Student: The target is the type VI secretion system needle protein Hcp.

Target sequence: MAAPRTAQLKVDGCEDREVTYVQYQFNQQIDVEGQPTGTTRGGVINLKVKSTDAGNTDLLEWTCDSYGSKNGTITWPNKLGGIMKTLSFIDAYCVSYEEVYDDTNTDRMYESITITCRQLTVTGKGSVEYDNHWAL

Starting minibinder: SNLFEDMDPKSAEKLAKTLIKIVKSSVKKGVVSKKNQKEFDKVAAQFRKDLKNGDKDKYKNLIKLMKMIVYMFELARQ

Folding the sequences together gives this model.
């Protein structure tokens, strides 16, 4: 039986990582009648990735480098070996890093990160581009 | 294979444009070489031509662009 296909995180200058959890959202504030009162906010992505055997520190180094924005993608495979969905991020910072070791389950070690980016593009059947328009 | 069978041509073109932006930004940061950008841009141009011509295998070069990103990012890690 072939191993399950999983989402992949590709960040420039970093080793590709197998992703086990991805969460991102877009939201607006609403008034008491349920109508939007502000602009859409987004560009934050929460991830869990499997640790590597090699003791890779790329993501921790990224987190500790407050000037180091990076570009990358997160891709979801479909059942046929193609790409079901891609998140593409531009000018992204890793703003939270947690390494977890838990000897009580089969994936003993994983890394949990939060990234924030200026531009996030979600491409599936259609495509949506979001830009935070950060001042430089 | 049809790695993008569920993706409409407009979204496929948008993905390619986004990948071009990623490579260009990565060259500016010194992470990707201009030589590799030039090769990437050649494949991106061919992908646009494939879309215009209505090639049956019109996403073959988009797949190649994704593979080239992996290669260039791996080189940058070394």
């Amino acid at each position: 039986m072939a191993a399950p296909r999983t989402a992949q995180l590709k960040v420039d200058g970093c080793e590709d990582r197998e992703v086990t959890y991805v969460q991102y959202q877009f939201n607006q504030q609403i008034d008491v009648e349920g109508q939007p009162t502000g602009t859409t906010r987004g560009g934050v992505i929460n991830l869990k990735v499997k640790s590597t055997d090699a003791g890779n520190t790329d993501l921790l180094e990224w987190t500790c480098d407050s000037y180091g924005s990076k570009n990358g993608t997160i891709t979801w495979p479909n059942k046929l070996g193609g790409i079901m969905k891609t998140l593409s991020f531009i000018d992204a910072y890793c703003v939270s890093y947690e390494e977890v070791y838990d000897d009580t389950n089969t994936d003993r070690m994983y890394e949990s990160i939060t990234i924030t980016c200026r531009q996030l593009t979600v491409t599936g059947k259609g495509s949506v581009e979001y830009d935070n328009h950060w001042a430089l | 294979s049809n790695l993008f069978e569920d993706m409409d041509p407009k979204s496929a073109e948008k993905l390619a444009k986004t990948l071009i932006k990623i490579v260009k930004s990565s060259v500016k940061k010194g992470v990707v070489s201009k030589k590799n950008q030039k090769e990437f841009d050649k494949v991106a141009a061919q992908f646009r031509k494939d879309l215009k011509n209505g090639d049956k295998d019109k996403y073959k070069n988009l797949i190649k662009l994704m593979k080239m990103i992996v290669y260039m990012f791996e080189l940058a890690r070394q």

Every structure and binding outcome here is a computed prediction, not a measurement.

The first step changes the binder's loop residue Met7 to Tyr. What happens?

Tutor: Met7 has no assignable contacts, because the starting binder cannot be placed reliably on Hcp. The edit is predicted to impair binding. The variant's placement is also uncertain, so contacts cannot explain why, and the start remains the parent sequence.

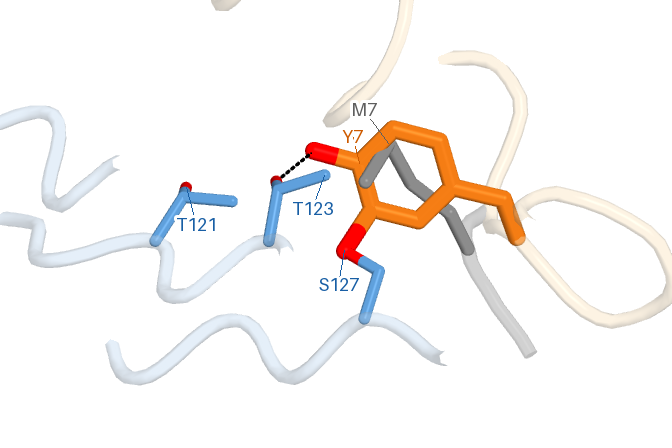
Met7 to Tyr in an overlay near target Thr121, Thr123 and Ser127, with the old side chain gray, the new one orange and target residues blue. Each close-up shows one of several predicted models, with close polar atoms joined by dashes; the text goes by what most predictions agree on, which may be fewer bonds.

Student: What about Asp6 to Lys in that loop, with Lys29 to Glu in helix 1?

Tutor: Neither original residue has a known partner. This is a poorer predicted binder, again with no dependable pose to interpret.

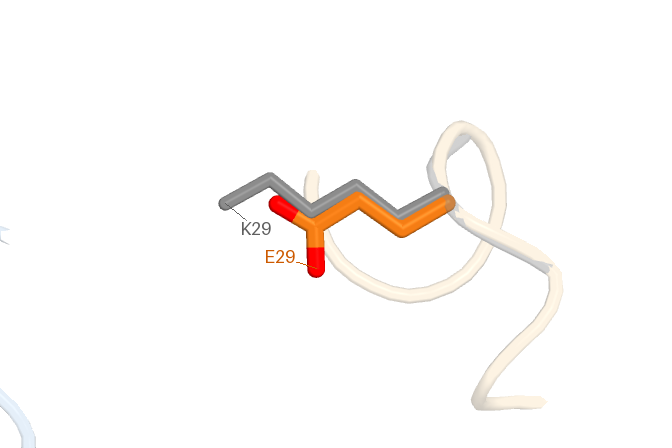
Lys29 to Glu in an overlay, with no target residue near enough to draw.

Student: And Ser11 to Ala and Val23 to His in helix 1, plus Val70 to Asp in helix 3?

Tutor: Their original contacts are likewise unknown. The combination is expected to hurt, and where it would sit remains unresolved.

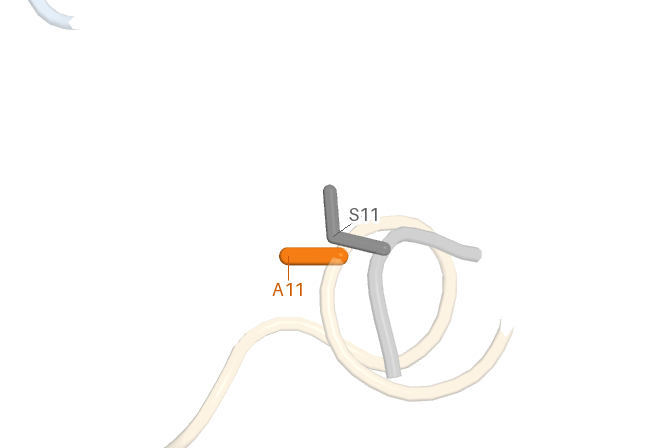
Ser11 to Ala in an overlay, with no target residue within drawing range.

Student: Suppose Val70 to Asp comes with Asp8 to Glu in the loop and Ile22 to Met in helix 1.

Tutor: Again there are no trustworthy earlier contacts. This step is predicted to improve binding greatly and gives the new parent sequence. Met22 lies against target Asn71, Gly72, Thr73, Ser88 and Ile90, with a backbone hydrogen bond to Asn71. Glu8 bonds backbone to backbone with target Lys125. Asp70 forms a salt bridge with target Lys10, though near the like-charged Asp16. Flexible methionine may mold to its patch, but this step cannot credit any single edit.

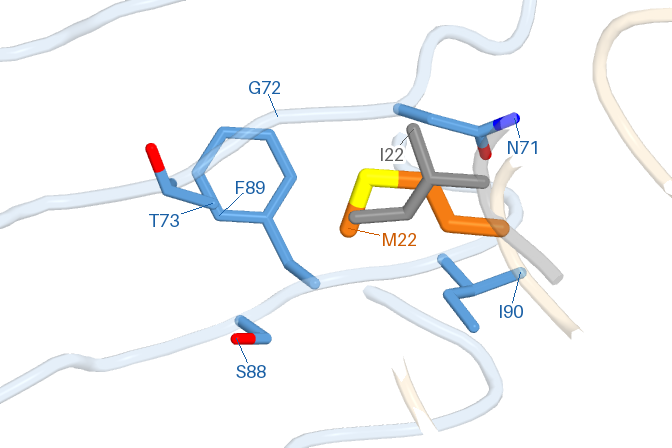
Ile22 to Met among target Asn71, Gly72, Thr73, Ser88 and Ile90.

Student: On that parent sequence, what does Leu3 to Asp do?

Tutor: Leu3, in the opening loop, only grazes target Asn78, Gly82 and Ile83. Predicted binding is essentially unchanged, and the edit is not kept. Asp3 still brushes Asn78 and Ile83, so leucine's hydrophobic bulk probably contributes little.

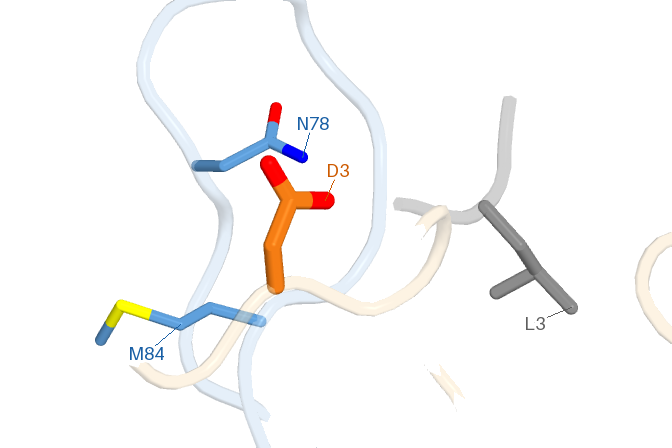
Leu3 to Asp in an overlay near target Asn78 and Met84.

Student: How about Phe73 to Trp in helix 3?

Tutor: Phe73 rests against target Val11, Asp12 and Asn71. The edit is predicted to impair binding. The larger ring keeps those neighbors and adds target Lys10, while binder Arg77 gains a hydrogen bond to the backbone of target Cys14. These added contacts leave the decline unexplained.

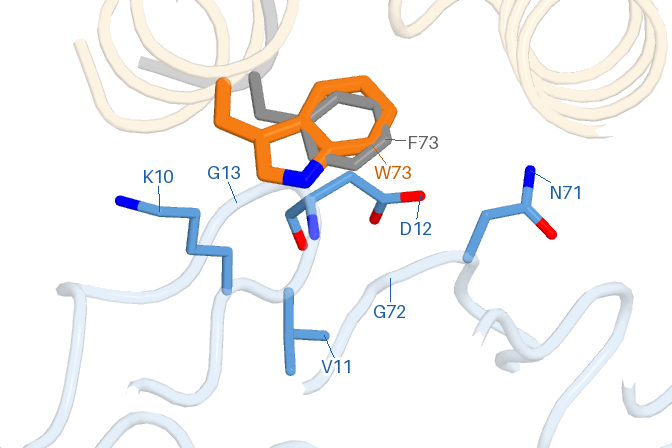
Phe73 to Trp beside target Lys10, Val11, Asp12 and Asn71.

Student: Next is Ser25 to His in helix 1, with Met66 to Leu in helix 3.

Tutor: Ser25 hydrogen-bonds to target Asn71 and Asp91, and Met66 contacts target Ile83. The variant is a far poorer predicted binder and loses its defined pose. Histidine may be too bulky where a small hydroxyl fits, though Leu66 could share the blame.

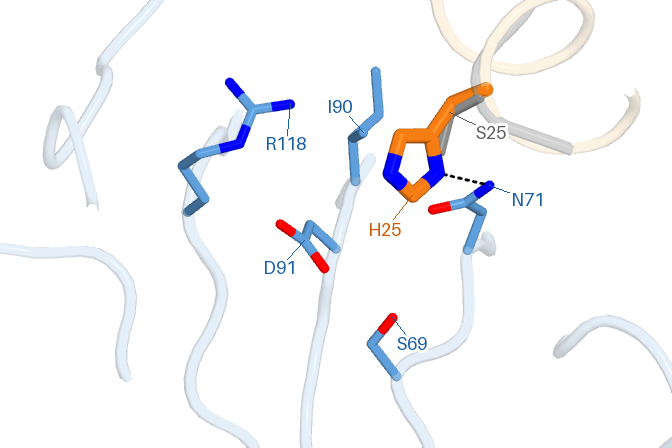
Ser25 to His near target Ser69, Asn71, Ile90 and Asp91.

Student: What if Phe73 to Trp is joined by Ser1 to Met and Phe4 to His in the loop?

Tutor: Ser1 has no consistent partner, Phe4 skims target Asn78 and Ile83, and Phe73 sits as before. Together the edits are expected to hurt. Met1 reaches target Ile83, while His4 bonds to that residue's backbone and contacts target Met84, Gly124 and Lys125. Trp73 adds target Lys10 and Gly72. The contacts offer no explanation, but Trp73 is a suspect because it is unfavorable alone.

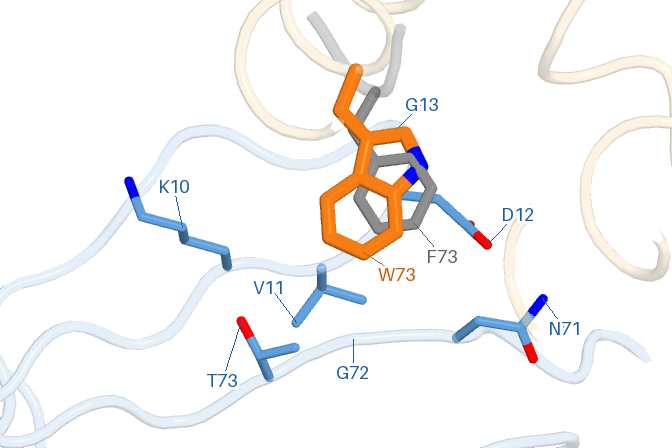
Phe73 to Trp with target Lys10, Val11, Asp12, Asn71 and Gly72.

Student: Within helix 1, what about Ser11 to Ala, Thr18 to Val and Met22 to Ile?

Tutor: Ser11 hydrogen-bonds to the backbone of target Lys125 and Ser127, Thr18 bonds to target Thr121, and Met22 covers its patch around target Asn71. This is predicted to impair binding severely. Ala11 and Val18 lack the hydroxyls for those bonds, and Ile22 touches only target Asn71 and Ile90. Binder Lys21 also loses its salt bridge with target Glu129. Branched isoleucine may fit less well than methionine, but the causes are entangled.

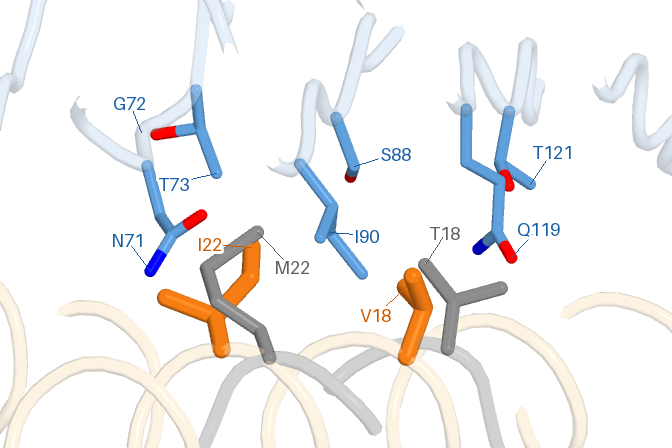
Met22 to Ile and Thr18 to Val facing target Asn71, Ser88, Ile90 and Thr121.

Student: And Met7 to Asp, with Lys14 to Asn and Ser25 to Lys in helix 1?

Tutor: Met7 leans on target Thr123 and Lys14 on target Ser127, while Ser25 bonds to target Asn71 and Asp91. The result is a much poorer predicted binder with no reliable placement. Crowding at position 25 is again plausible, though not isolated.

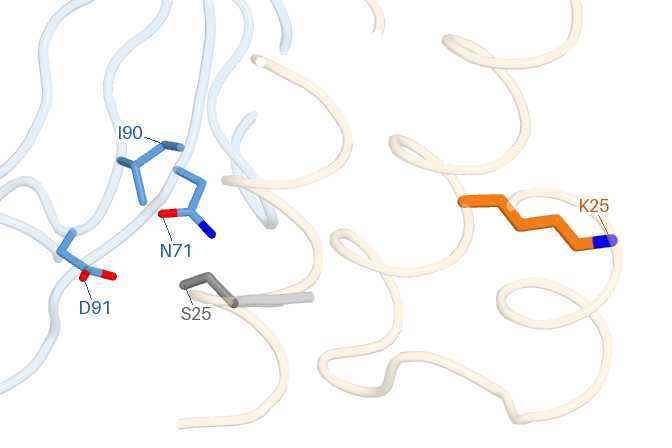
Ser25 to Lys in an overlay with target Asn71, Ile90 and Asp91.

Student: What does reverting Glu8 to Asp do alone?

Tutor: Glu8 makes the backbone bond with target Lys125. Shortening it is expected to hurt. Asp8 keeps that bond, but binder Ser11 loses its own to Lys125, so the shorter side chain may subtly shift the entry into helix 1.

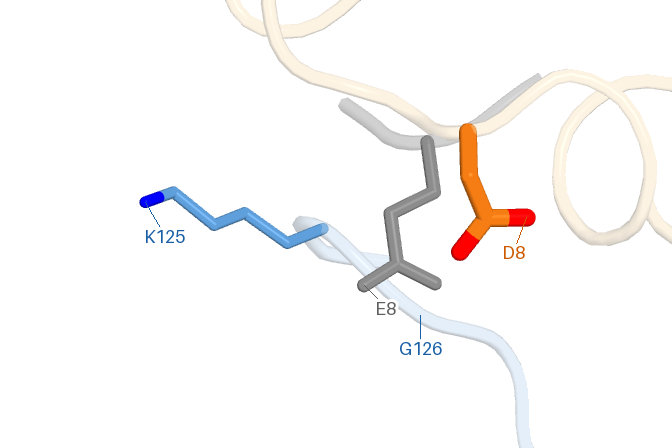
Glu8 to Asp beside target Lys125 and Gly126.

Student: Then Glu8 to Phe, with Ile63 to Leu in helix 3?

Tutor: Glu8 has that same backbone bond, and Ile63 scarcely reaches target Gly82. The pair is predicted to impair binding sharply, leaving no credible pose. An aromatic ring may suit this loop poorly, but Leu63 cannot be excluded.

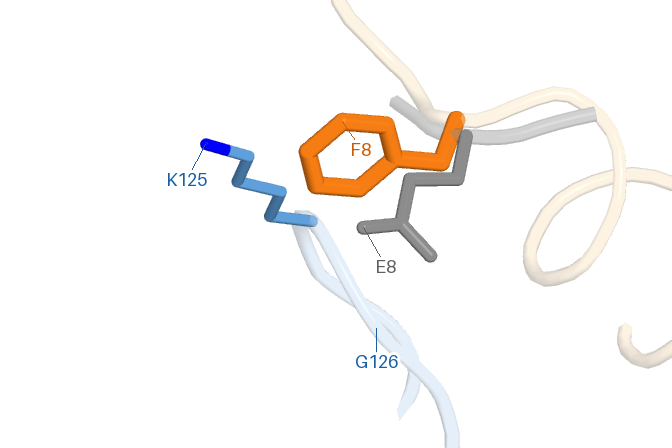
Glu8 to Phe in an overlay with target Lys125 and Gly126.

Student: What about reversing the charge, Glu8 to Lys?

Tutor: The contact at stake is again target Lys125. Predicted binding stays about level, and Glu8 is retained. Lys8 preserves the backbone bond, suggesting that a long, flexible polar side chain matters more here than the sign of its charge.

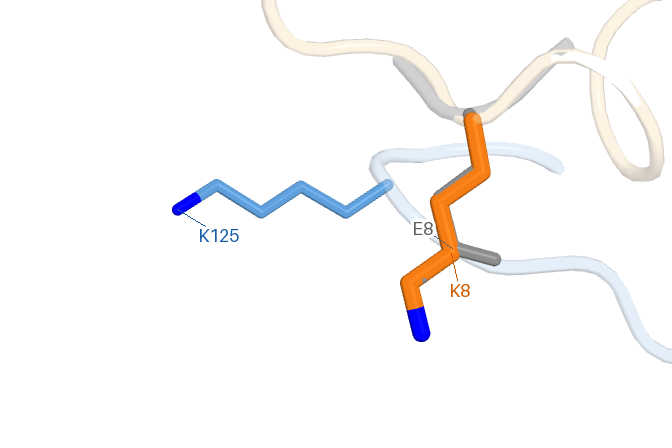
Glu8 to Lys next to target Lys125.

Student: How do Asn2 to Asp in the loop, Thr18 to Val and Ile63 to Ser fare together?

Tutor: Asn2 lightly touches target Asn78 and Leu80, Thr18 bonds to target Thr121, and Ile63 grazes target Gly82. The step is expected to make little difference and is not carried forward. Val18 nestles against target Ser88 and Thr121, Asp2 brushes Gly82, and Ser63 has no lasting contact. Thr18's hydrogen bond seems dispensable, although new bonds from binder Leu3 and Ser11 to the target backbone may compensate.

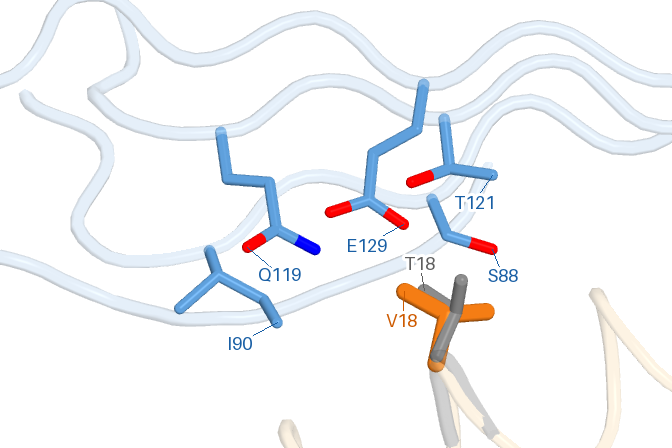
Thr18 to Val near target Ser88, Ile90 and Thr121.

Student: And Met22 to Val by itself?

Tutor: Met22 spans target Asn71, Gly72, Thr73, Ser88 and Ile90. Valine gives a far poorer predicted binder, whose position on Hcp becomes uncertain. A short, branched side chain probably cannot reach across these strands, which also fits the earlier isoleucine result.

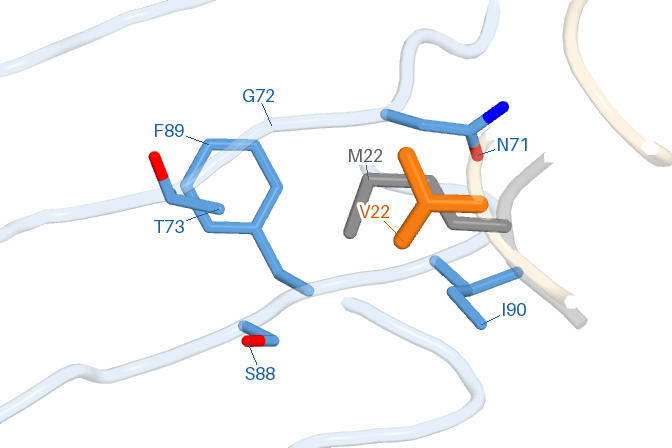
Met22 to Val opposite target Asn71, Gly72, Thr73, Ser88 and Ile90.

Student: What happens when Leu3 to Asp is paired with Ser11 to Ala?

Tutor: Leu3 has only glancing contacts, while Ser11 bonds to the backbone of target Lys125 and Ser127. The pair is expected to help, and both edits enter the parent sequence. Asp3 makes a backbone bond with target Ile83, Ala11 fits against target Gly126 and Ser127, and binder Lys14 now bonds to Ser127's backbone. Since Asp3 alone is neutral, small, helix-favoring alanine may be responsible, or the two may cooperate.

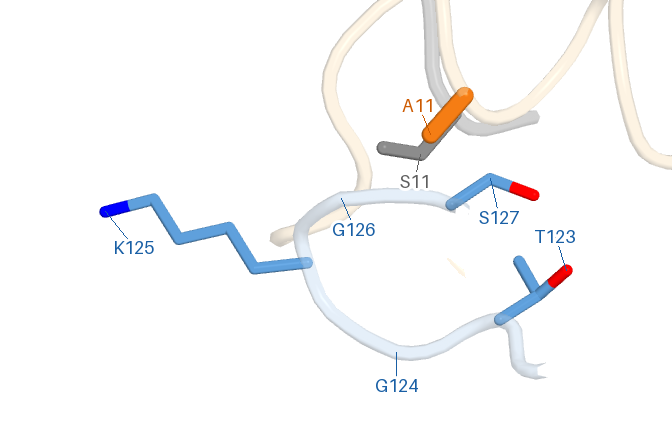
Ser11 to Ala against target Lys125, Gly126 and Ser127.

Student: From there, what about Glu8 to Ile and Lys14 to Ile?

Tutor: Glu8 and Lys14 touch target Lys125 and Ser127 respectively, each hydrogen-bonding to its partner's backbone. The edits are predicted to impair binding greatly, and no clear pose survives. Branched hydrophobic residues may be poor substitutes for long polar ones along this edge, though either edit could dominate.

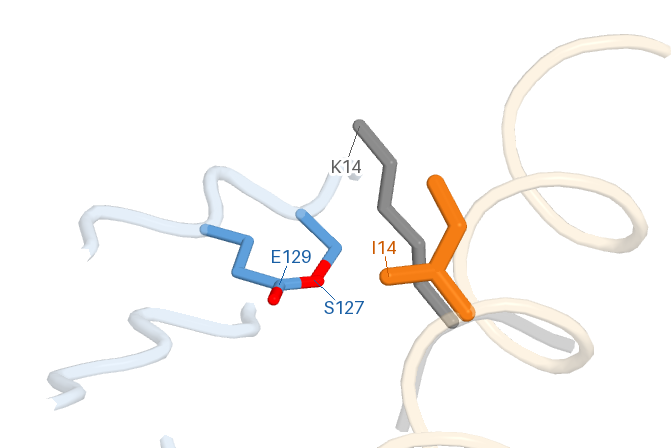
Lys14 to Ile in an overlay with target Ser127 and Glu129.

Student: What does Lys29 to Glu do on its own?

Tutor: Lys29 hydrogen-bonds to target Ser69 and Asn71 and forms a salt bridge with target Asp91. The reversal is expected to hurt. Glu29 loses those bonds and puts negative charge beside Asp91, so repulsion is a likely cause. Binder Met22's bond to Asn71 and binder Arg77's salt bridge with target Glu15 also disappear.

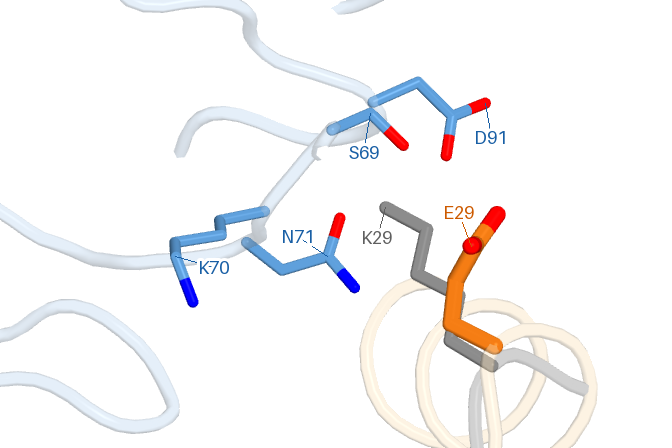
Lys29 to Glu near target Ser69, Asn71 and Asp91.

Student: And Met7 to Tyr on the present parent sequence?

Tutor: Met7 contacts only target Thr123. Tyrosine makes a better predicted binder and is kept. Tyr7 lies against target Met84, Thr123 and Gly124, hydrogen-bonding to Thr86 and to the backbones of Thr86 and Thr123. Binder Asp3 loses its backbone bond but gains a salt bridge with target Arg5. A ring tipped with a hydroxyl seems to suit this partly polar patch. The same edit is unfavorable in the starting binder, perhaps because it needs an established interface to position it.

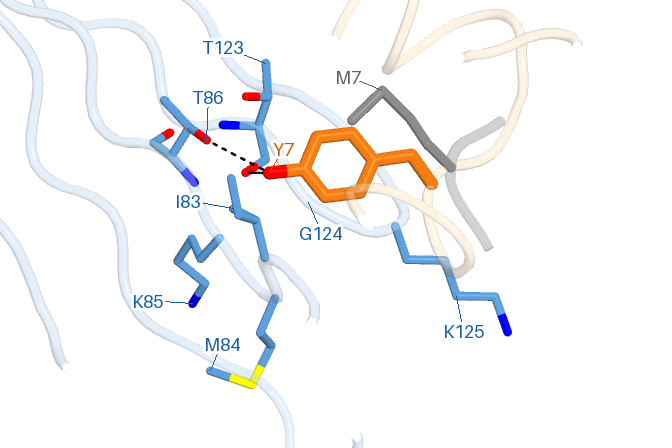
Met7 to Tyr among target Met84, Thr86, Thr123 and Gly124.

Student: Which design is best overall?

Tutor: That one, a far better predicted binder than the start, with a confidently modeled interface. It carries Leu3 to Asp, Met7 to Tyr, Asp8 to Glu, Ser11 to Ala, Ile22 to Met and Val70 to Asp.

Final sequence: SNDFEDYEPKAAEKLAKTLIKMVKSSVKKGVVSKKNQKEFDKVAAQFRKDLKNGDKDKYKNLIKLMKMIDYMFELARQ

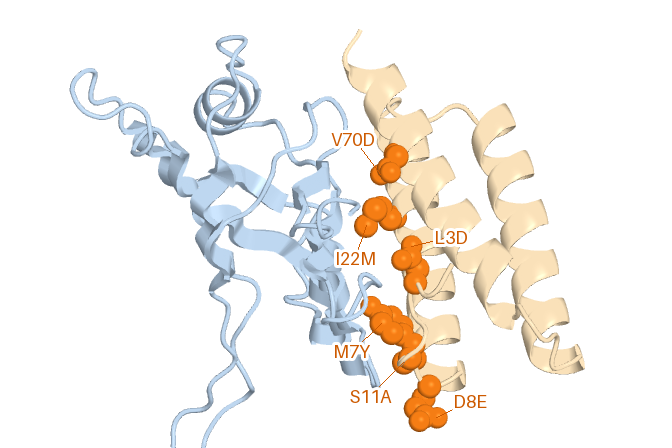
The final complex, with the target pale blue, the binder pale orange and side chains that differ from the start as orange spheres.

Student: So what does Hcp want from a binder?

Tutor: The predictions favor long, flexible methionine at binder position 22, spanning the target strands around Asn71 and Ile90. Nearby, they favor small, hydrogen-bonding Ser25 and positive Lys29 facing target Asn71 and Asp91.

With that in place, they favor Tyr7 against target Thr86 and Thr123, a long polar residue such as Glu or Lys at position 8, and Ala11 against target Gly126, in combination with Asp3. Binder Lys14 and Lys21 pair with target Glu129. On helix 3, Asp70 pairs with target Lys10, and Phe73 covers target Val11 and Asp12.

They disfavor short, branched residues at 22, negative charge at 29, Asp at 8 and Trp at 73. Bulky residues at 25 and hydrophobic ones at 8 or 14 also look risky, though that evidence comes only from combined edits. Extra contacts alone do not guarantee better predicted binding.